Reading a nanobody interface on YhbY

The nanobody studied here covers a patch of the bacterial RNA-binding protein YhbY made of one face of a helix, a short strand and the loop leading into that strand. The patch mixes nonpolar and charged side chains. All structures and binding effects described here are computed predictions rather than laboratory measurements.

Target sequence: MLTTKQTVKLRSMAMNLKDIFQVGKEGLSHNIIKGIRDAIEAHELVKISVLKTVETPIKEIALDIASQTNSQLVQIIGRNIVLYRASKKRIIKF

Starting nanobody: QVQLQESGGGLVQAGGSLRLSCAASGSISSGYSRGWYRQAPGKQREFVAISAPKGKYYAGSVKGRFTISRDNAKNTVYLQMNSLEPEDTAVYYCNVRQGVKQYWGQGTQVTVSA

Predicted complex (target, then binder):
Amino acid sequence: MLTTKQTVKLRSMAMNLKDIFQVGKEGLSHNIIKGIRDAIEAHELVKISVLKTVETPIKEIALDIASQTNSQLVQIIGRNIVLYRASKKRIIKF
Amino acid sequence: QVQLQESGGGLVQAGGSLRLSCAASGSISSGYSRGWYRQAPGKQREFVAISAPKGKYYAGSVKGRFTISRDNAKNTVYLQMNSLEPEDTAVYYCNVRQGVKQYWGQGTQVTVSA
């Protein structure tokens, strides 16, 4: 579980990140979830975009992604979702 | 510091093909992801494809038409673009990322005429 201090630091780091996936009408397919999981393992902190054509509320999608990728939801900014999970490499230090 | 240089852009008619290359200089660890983004005039830069250590992933609009590949020995990532359409017209950017560190190329113009 992230502390408030850790969350604030992660949000600051995420400000300059570009999103690396787009969740579209096909929703949370096995391939997109695997891709997000792999990206989180490689980078620890990732930003995902959700296309405007997706009718599901952004918060519901964000919680679903976090659950399926075993990651923590750091922030929702508009239609962007920021996720975090520490890896064996400990790339991000607190 | 990593420097990225794209090449292979140009003018092509709809239905045609192009292959983009992105050569990296400097040290890149094995855990990095390499990808392609594009930006059309007046639009935001959008994700196209990514080659991560464990797999390859594509935007829905290019899936089945574009193929990303990498040659780790040459520090190069490629984007094979087939069945090009006018809506693929954009500046294509190479991206390399590990953690919160990321590097961008200067971009290469792809123009697809009707």

Residues are numbered sequentially along each chain, with no antibody numbering scheme. Each step makes substitutions in the binder and compares the result with the current lead, the best design so far, which at first is the starting nanobody.

Problem 1. Binder Gly55, in CDR2, makes no lasting contact with the target. Does G55L affect predicted binding?

Solution. It seems to: binding weakens, and the starting design stays. The variant cannot be placed reliably on the target, so its contacts offer no explanation. The loop may need the backbone freedom of glycine.

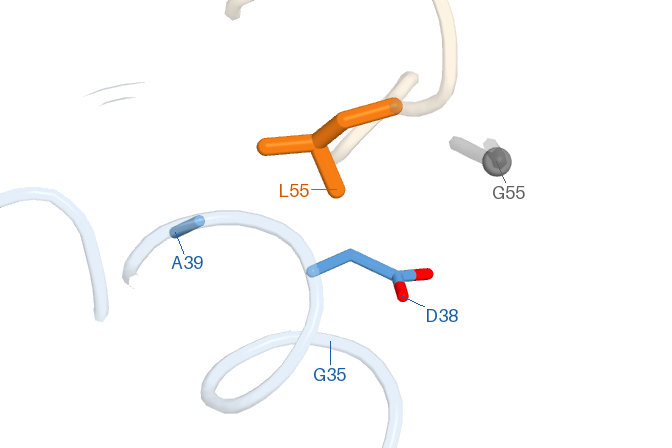
G55L near target Gly35, Asp38 and Ala39, with the old side chain in gray, the new one in orange and target residues in blue. The close-ups each come from a single predicted structure, whose polar contacts are dashed; the text goes by what most predictions agree on, which may be fewer bonds.

Problem 2. Binder Ala52, also in CDR2, has no steady partner on the target. Would you expect A52V to destabilise the complex?

Solution. No, the complex is likely much more stable, and this becomes the current lead. Val52 rests against Asp38 and Ala42 of the target helix, while binder Gln98 gains contact with target Ile91. The branched side chain probably fills space that alanine leaves empty.

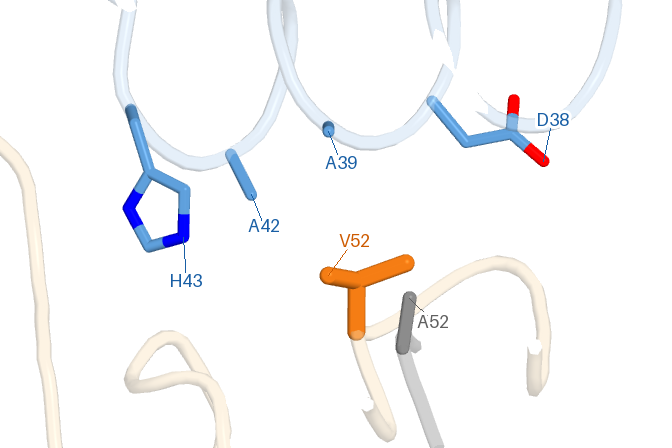
A52V with target Asp38, Ala39, Ala42 and His43.

Problem 3. Binder Pro53, in CDR2, only grazes target Ala42. Should the P53R variant bind worse than the current lead?

Solution. No, it is predicted to bind better, and Arg53 is carried forward. It lies along target Asp38 and Glu41 and forms a salt bridge with Asp38, though binder Lys54 loses contact with that residue. Reaching this acidic stretch may help here, but one comparison cannot show that the charge is needed.

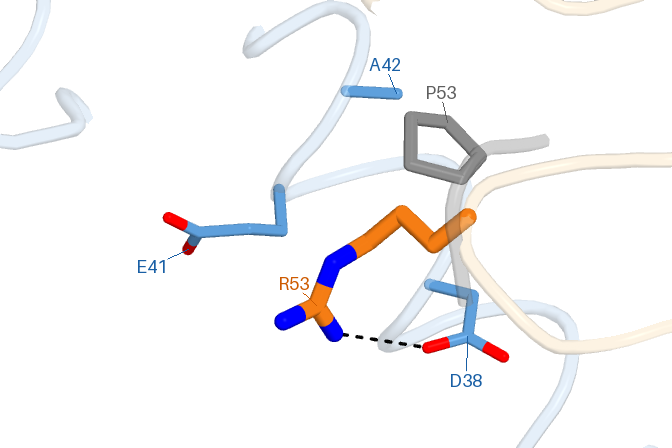
P53R with target Asp38, Glu41 and Ala42.

Problem 4. Binder Gln98, in CDR3, lightly brushes target Ala42, His43 and Ile91. Does Q98W undermine what the current lead does well?

Solution. Yes, predicted binding is far worse, and Gln98 stays. Trp98 meets target Lys89 and Ile91, but binder Arg53 loses its hold on target Asp38 and Glu41. The large ring may gain its contacts by shifting CDR2 against the helix.

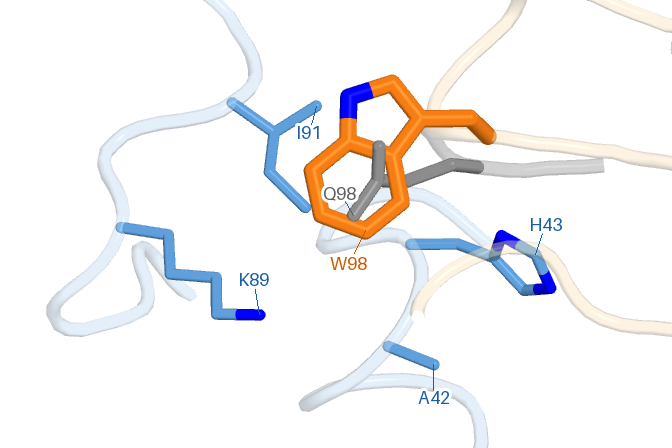
Q98W with target Ala42, His43, Lys89 and Ile91.

Problem 5. Binder Tyr32, in CDR1, has no steady target contact. Binder Arg97, in CDR3, touches target Leu17 and His43 and hydrogen-bonds to the Leu45 backbone. Do Y32D and R97V together affect binding?

Solution. They seem to: predicted binding improves, and both enter the current lead. Asp32 makes no steady contact either, and Val97 keeps only target His43. Binder Ser33 settles against His43, and framework Tyr37 moves from target Lys18 and Asp19 to Ile20. A nonpolar residue at 97 may allow a better seating, but this step cannot divide the credit.

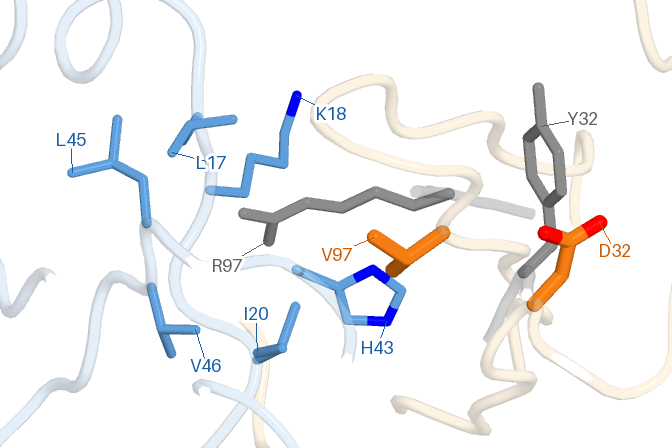
R97V and Y32D with target Leu17, Lys18, Ile20, His43, Leu45 and Val46.

Problem 6. Binder Arg53 now touches target Asp38, Glu41 and Ala42, with its salt bridge to Asp38, and binder Val97 touches target His43. Would you expect R53P with V97R to destabilise the complex?

Solution. Yes, the complex is likely far less stable, and neither is kept. Pro53 only skims target Ala42. Arg97 regains its earlier contacts, and binder Tyr37 slips back from target Ile20 to Lys18 and Asp19. That shift tracks arginine at 97, although either substitution could contribute to the loss.

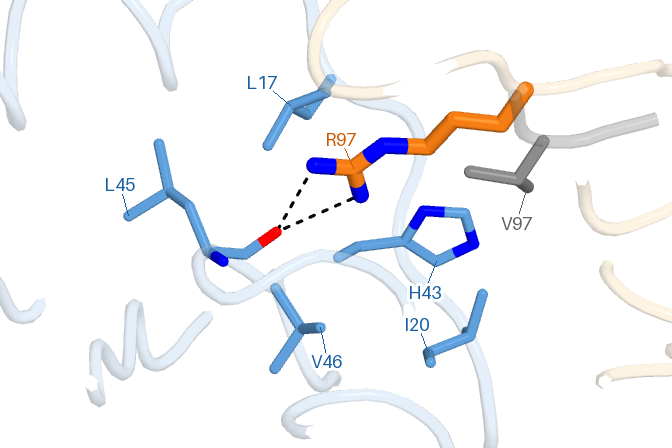
V97R with target Leu17, Ile20, His43, Leu45 and Val46.

Problem 7. Binder Val97 contacts only target His43. Should the V97F variant bind worse than the current lead?

Solution. No, it should bind about the same, so valine stays. Phe97 adds target Leu17 and Ile20 without a predicted benefit. The site appears to accept nonpolar side chains of quite different sizes.

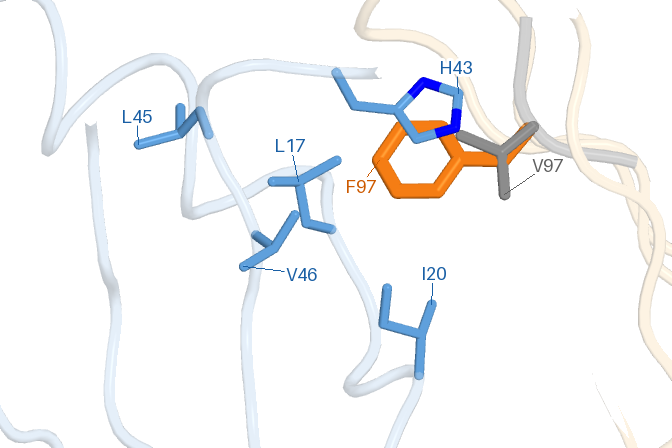
V97F with target Leu17, Ile20, His43, Leu45 and Val46.

Problem 8. Binder Ile50, in CDR2, sits against target Ile20 and Phe21. Does I50Y undermine the current lead?

Solution. Yes, predicted binding is worse, and Ile50 remains. Tyr50 keeps both partners and reaches target Ala39, but binder Val52 loses Ala39 and binder Arg53 loses close packing with target Asp38 and Ala42. The ring probably crowds its neighbours away from the helix.

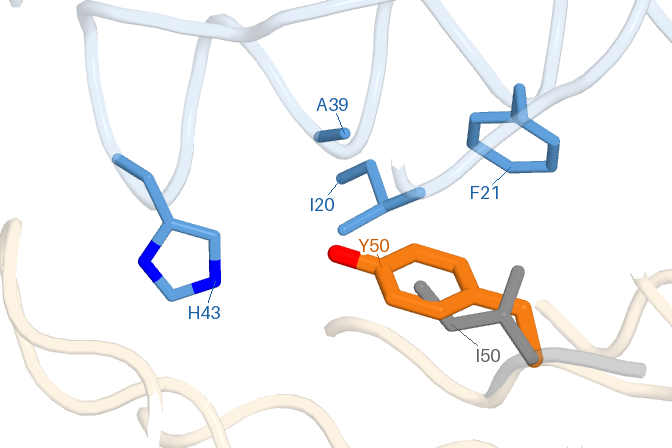
I50Y with target Ile20, Phe21, Ala39 and His43.

Problem 9. Binder Gly31, in CDR1, grazes target Ala42 and His43, and binder Asn95, in CDR3, grazes target Ile20. Do G31D and N95I together affect binding?

Solution. They seem to: predicted binding weakens, and both are dropped. Asp31 forms a salt bridge with target Lys89, while Ile95 still hardly reaches Ile20. Binder Tyr37 loses target Ile20, and binder Arg45 loses its hydrogen bond to the target Asp19 backbone. These framework losses may outweigh the new charge pair, but neither substitution can be singled out.

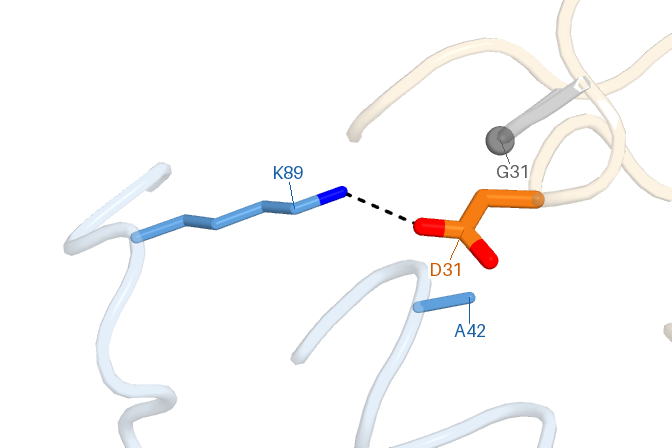
G31D with target Ala42 and Lys89.

Problem 10. Binder Val100, in CDR3, nestles against target Met13 and Ile92. Would you expect V100W to destabilise the complex?

Solution. No, stability likely stays the same, and valine is retained. Trp100 touches the same partners. This nonpolar spot seems to have room for a ring without rewarding the extra bulk.

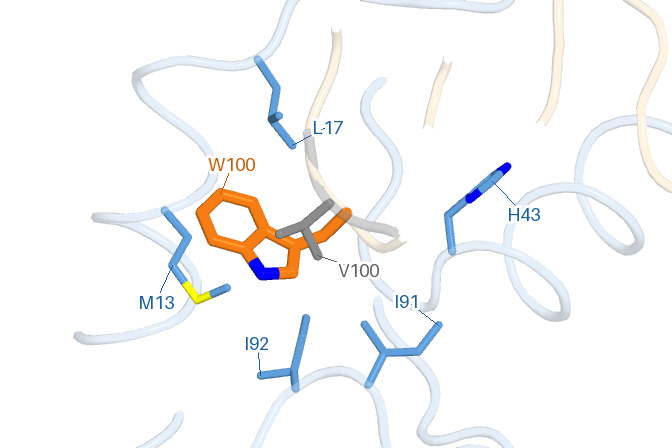
V100W with target Met13, Leu17, His43, Ile91 and Ile92.

Problem 11. In the current lead, binder Val52 rests on target Asp38 and Ala39. Should the V52A variant bind worse?

Solution. Yes, it should bind worse, so Val52 stays. Ala52 reaches only Asp38. Binder Ile50 loses target Ile20 and binder Arg53 loses its salt bridge, although binder Lys54 gains one with target Glu41. Together with step 2, this suggests that valine helps seat the whole loop.

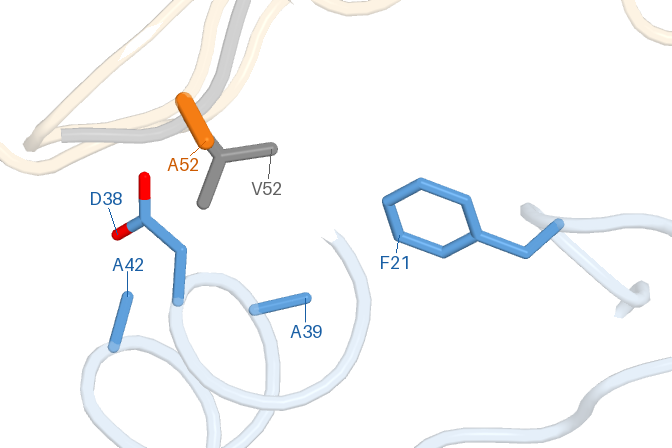
V52A with target Phe21, Asp38, Ala39 and Ala42.

Problem 12. Binder Arg53 spans target Asp38, Glu41 and Ala42 and pairs with the charge of Asp38. Does R53P alone undermine the current lead?

Solution. No, it is predicted to keep pace, and the lead is unchanged. Pro53 contacts Ala42, while binder Lys54 meets target Asp38 and forms a salt bridge with Glu41, perhaps compensating. The gain in step 3 thus seems to depend on context, and the loss in step 6 points toward V97R, alone or in combination.

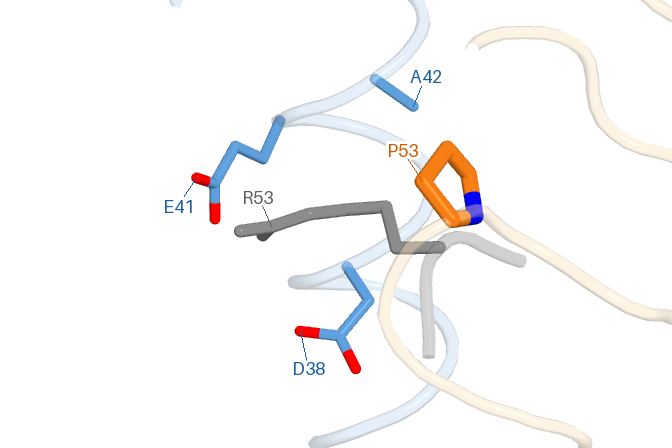
R53P with target Asp38, Glu41 and Ala42.

Problem 13. Binder Tyr57, in CDR2, lies against target Phe21, Lys34, Gly35 and Asp38, hydrogen-bonding to Lys34 and Asp38. Binder Val100 touches target Met13 and Ile92. Do Y57Q and V100I together affect binding?

Solution. They seem to: predicted binding weakens sharply, and neither is kept. Gln57 touches target Phe21 and Ile32 but lacks those hydrogen bonds, Ile100 loses Met13, and binder Arg45 approaches the like charge of target Lys18. Losing tyrosine is a plausible cause, though the pair leaves this unresolved.

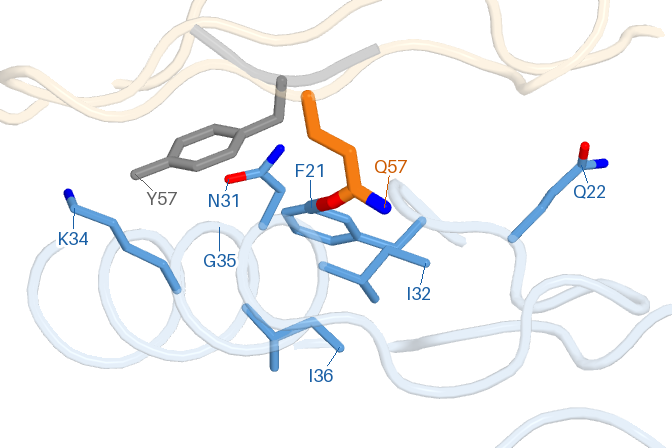
Y57Q with target Phe21, Gln22, Asn31, Ile32, Lys34, Gly35 and Ile36.

Problem 14. Binder Val97 touches target His43, and binder Gln102, in CDR3, touches target Leu17 and hydrogen-bonds to the Lys18 backbone. Would you expect V97N with Q102F to destabilise the complex?

Solution. Yes, the complex is likely far less stable, and the lead stands. No dependable binding arrangement emerges, so there are no new contacts to interpret. Asparagine makes position 97 polar and phenylalanine has no side-chain hydrogen-bonding group; either could matter.

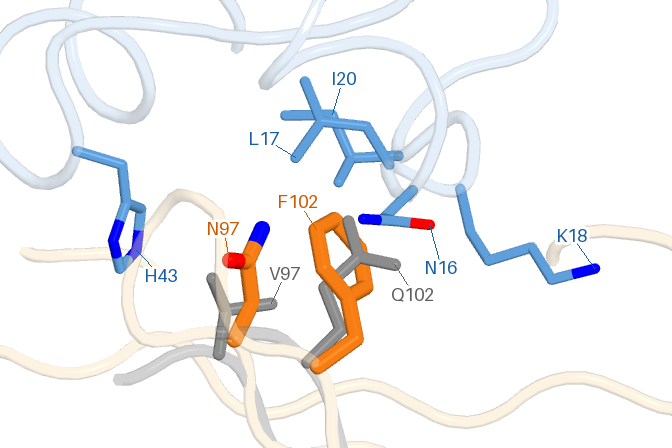
Q102F and V97N with target Asn16, Leu17, Lys18, Ile20 and His43.

Problem 15. Binder Tyr57 joins target Phe21 to the helix around Gly35 and hydrogen-bonds to target Lys34 and Asp38. Should the Y57W variant bind worse than the current lead?

Solution. Yes, it should bind worse, and tyrosine stays. Trp57 keeps Phe21 and Gly35 but trades Lys34 and Asp38 for target Ile32 and Asn31, hydrogen-bonding to Asn31. Binder Arg45 and Phe47 lose their backbone hydrogen bonds to target Gln22. Aromatic character alone seems insufficient; tyrosine's size and hydroxyl probably both count.

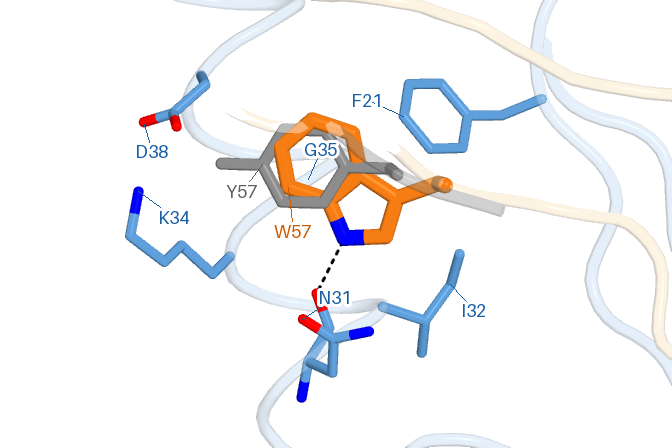
Y57W with target Phe21, Asn31, Ile32, Lys34, Gly35 and Asp38.

Problem 16. Binder Ser33, in CDR1, touches and hydrogen-bonds to target His43. Does S33I undermine the current lead?

Solution. Yes, predicted binding is far worse, so serine remains. Ile33 contacts target Ala39 and His43 but can hydrogen-bond only through its backbone. Binder Val52 loses Ala39, and binder Arg53 gives up target Asp38 and nears the positive target Lys89. Added bulk and the missing hydroxyl probably disturb a tight fit.

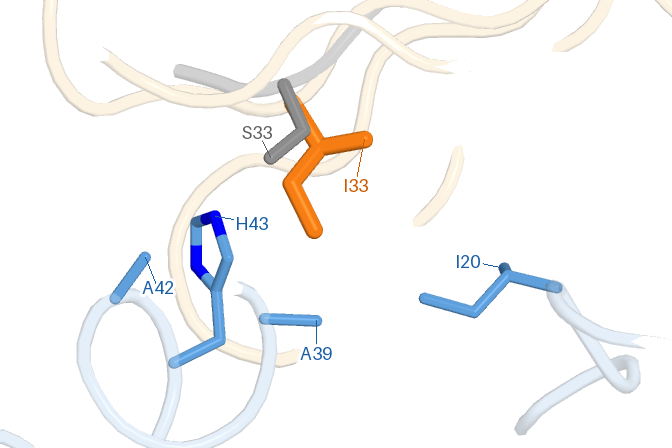
S33I with target Ile20, Ala39, Ala42 and His43.

Problem 17. Binder Arg53 covers target Asp38, Glu41 and Ala42, with a salt bridge to Asp38. Does R53L affect predicted binding?

Solution. It doesn't appear to, and arginine stays. Leu53 covers the same residues without a charge, suggesting that the salt bridge is dispensable in this design.

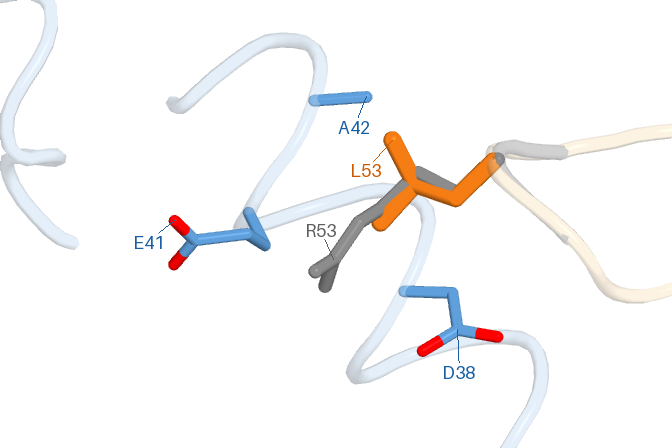
R53L with target Asp38, Glu41 and Ala42.

Problem 18. Binder Tyr57 contacts target Phe21, Lys34, Gly35 and Asp38, and the backbone of binder Gly99, in CDR3, hydrogen-bonds to target His43. Would you expect Y57M with G99L to destabilise the complex?

Solution. Yes, the complex is likely far less stable, and both are discarded. The model finds no trustworthy placement, so contacts cannot explain the result. Methionine lacks tyrosine's ring and hydroxyl, and leucine may restrict CDR3, but their effects cannot be separated.

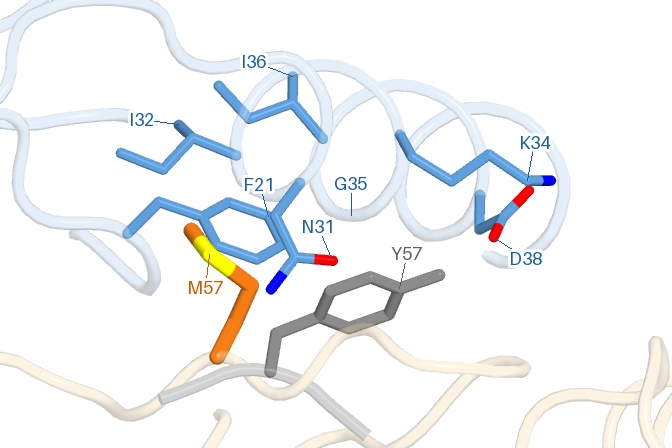
Y57M with target Phe21, Asn31, Ile32, Lys34, Gly35, Ile36 and Asp38.

The best design overall is the lead from step 5, carrying Y32D, A52V, P53R and R97V. It is predicted to bind far better than the starting nanobody, with a confidently modelled interface.

Final nanobody: QVQLQESGGGLVQAGGSLRLSCAASGSISSGDSRGWYRQAPGKQREFVAISVRKGKYYAGSVKGRFTISRDNAKNTVYLQMNSLEPEDTAVYYCNVVQGVKQYWGQGTQVTVSA

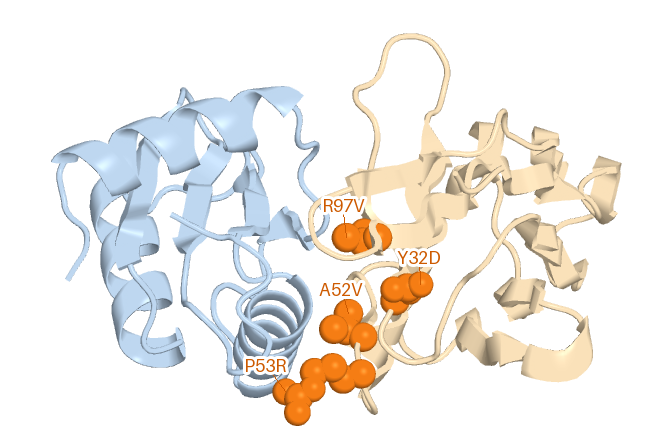
The whole final complex, with the target in pale blue, the binder in pale orange and side chains that differ from the start as orange spheres.

The predictions favor a binder that fits closely against both the target helix from Lys34 to His43 and the stretch from Leu17 to Gln22. In CDR2 they favor isoleucine at 50 against target Ile20 and Phe21, valine at 52 against target Asp38 and Ala39, and tyrosine at 57 to hydrogen-bond with target Lys34 and Asp38. Target His43 is best met by a small hydroxyl-bearing serine at binder position 33 and a nonpolar residue, valine or phenylalanine, at 97. Binder Tyr37, Arg45 and Phe47 hold the target's loop and strand, and their contacts appear worth preserving.

There is more freedom at binder position 53, where arginine, leucine and proline perform alike in the final background, and at 100, where valine and tryptophan both suit target Met13 and Ile92. The predictions disfavor the bulkier residues tried at binder positions 33, 50, 55, 57 and 98, alanine at 52, and probably arginine at 97. Above all, they disfavor gaining a local contact at the cost of those that seat the rest of the binder.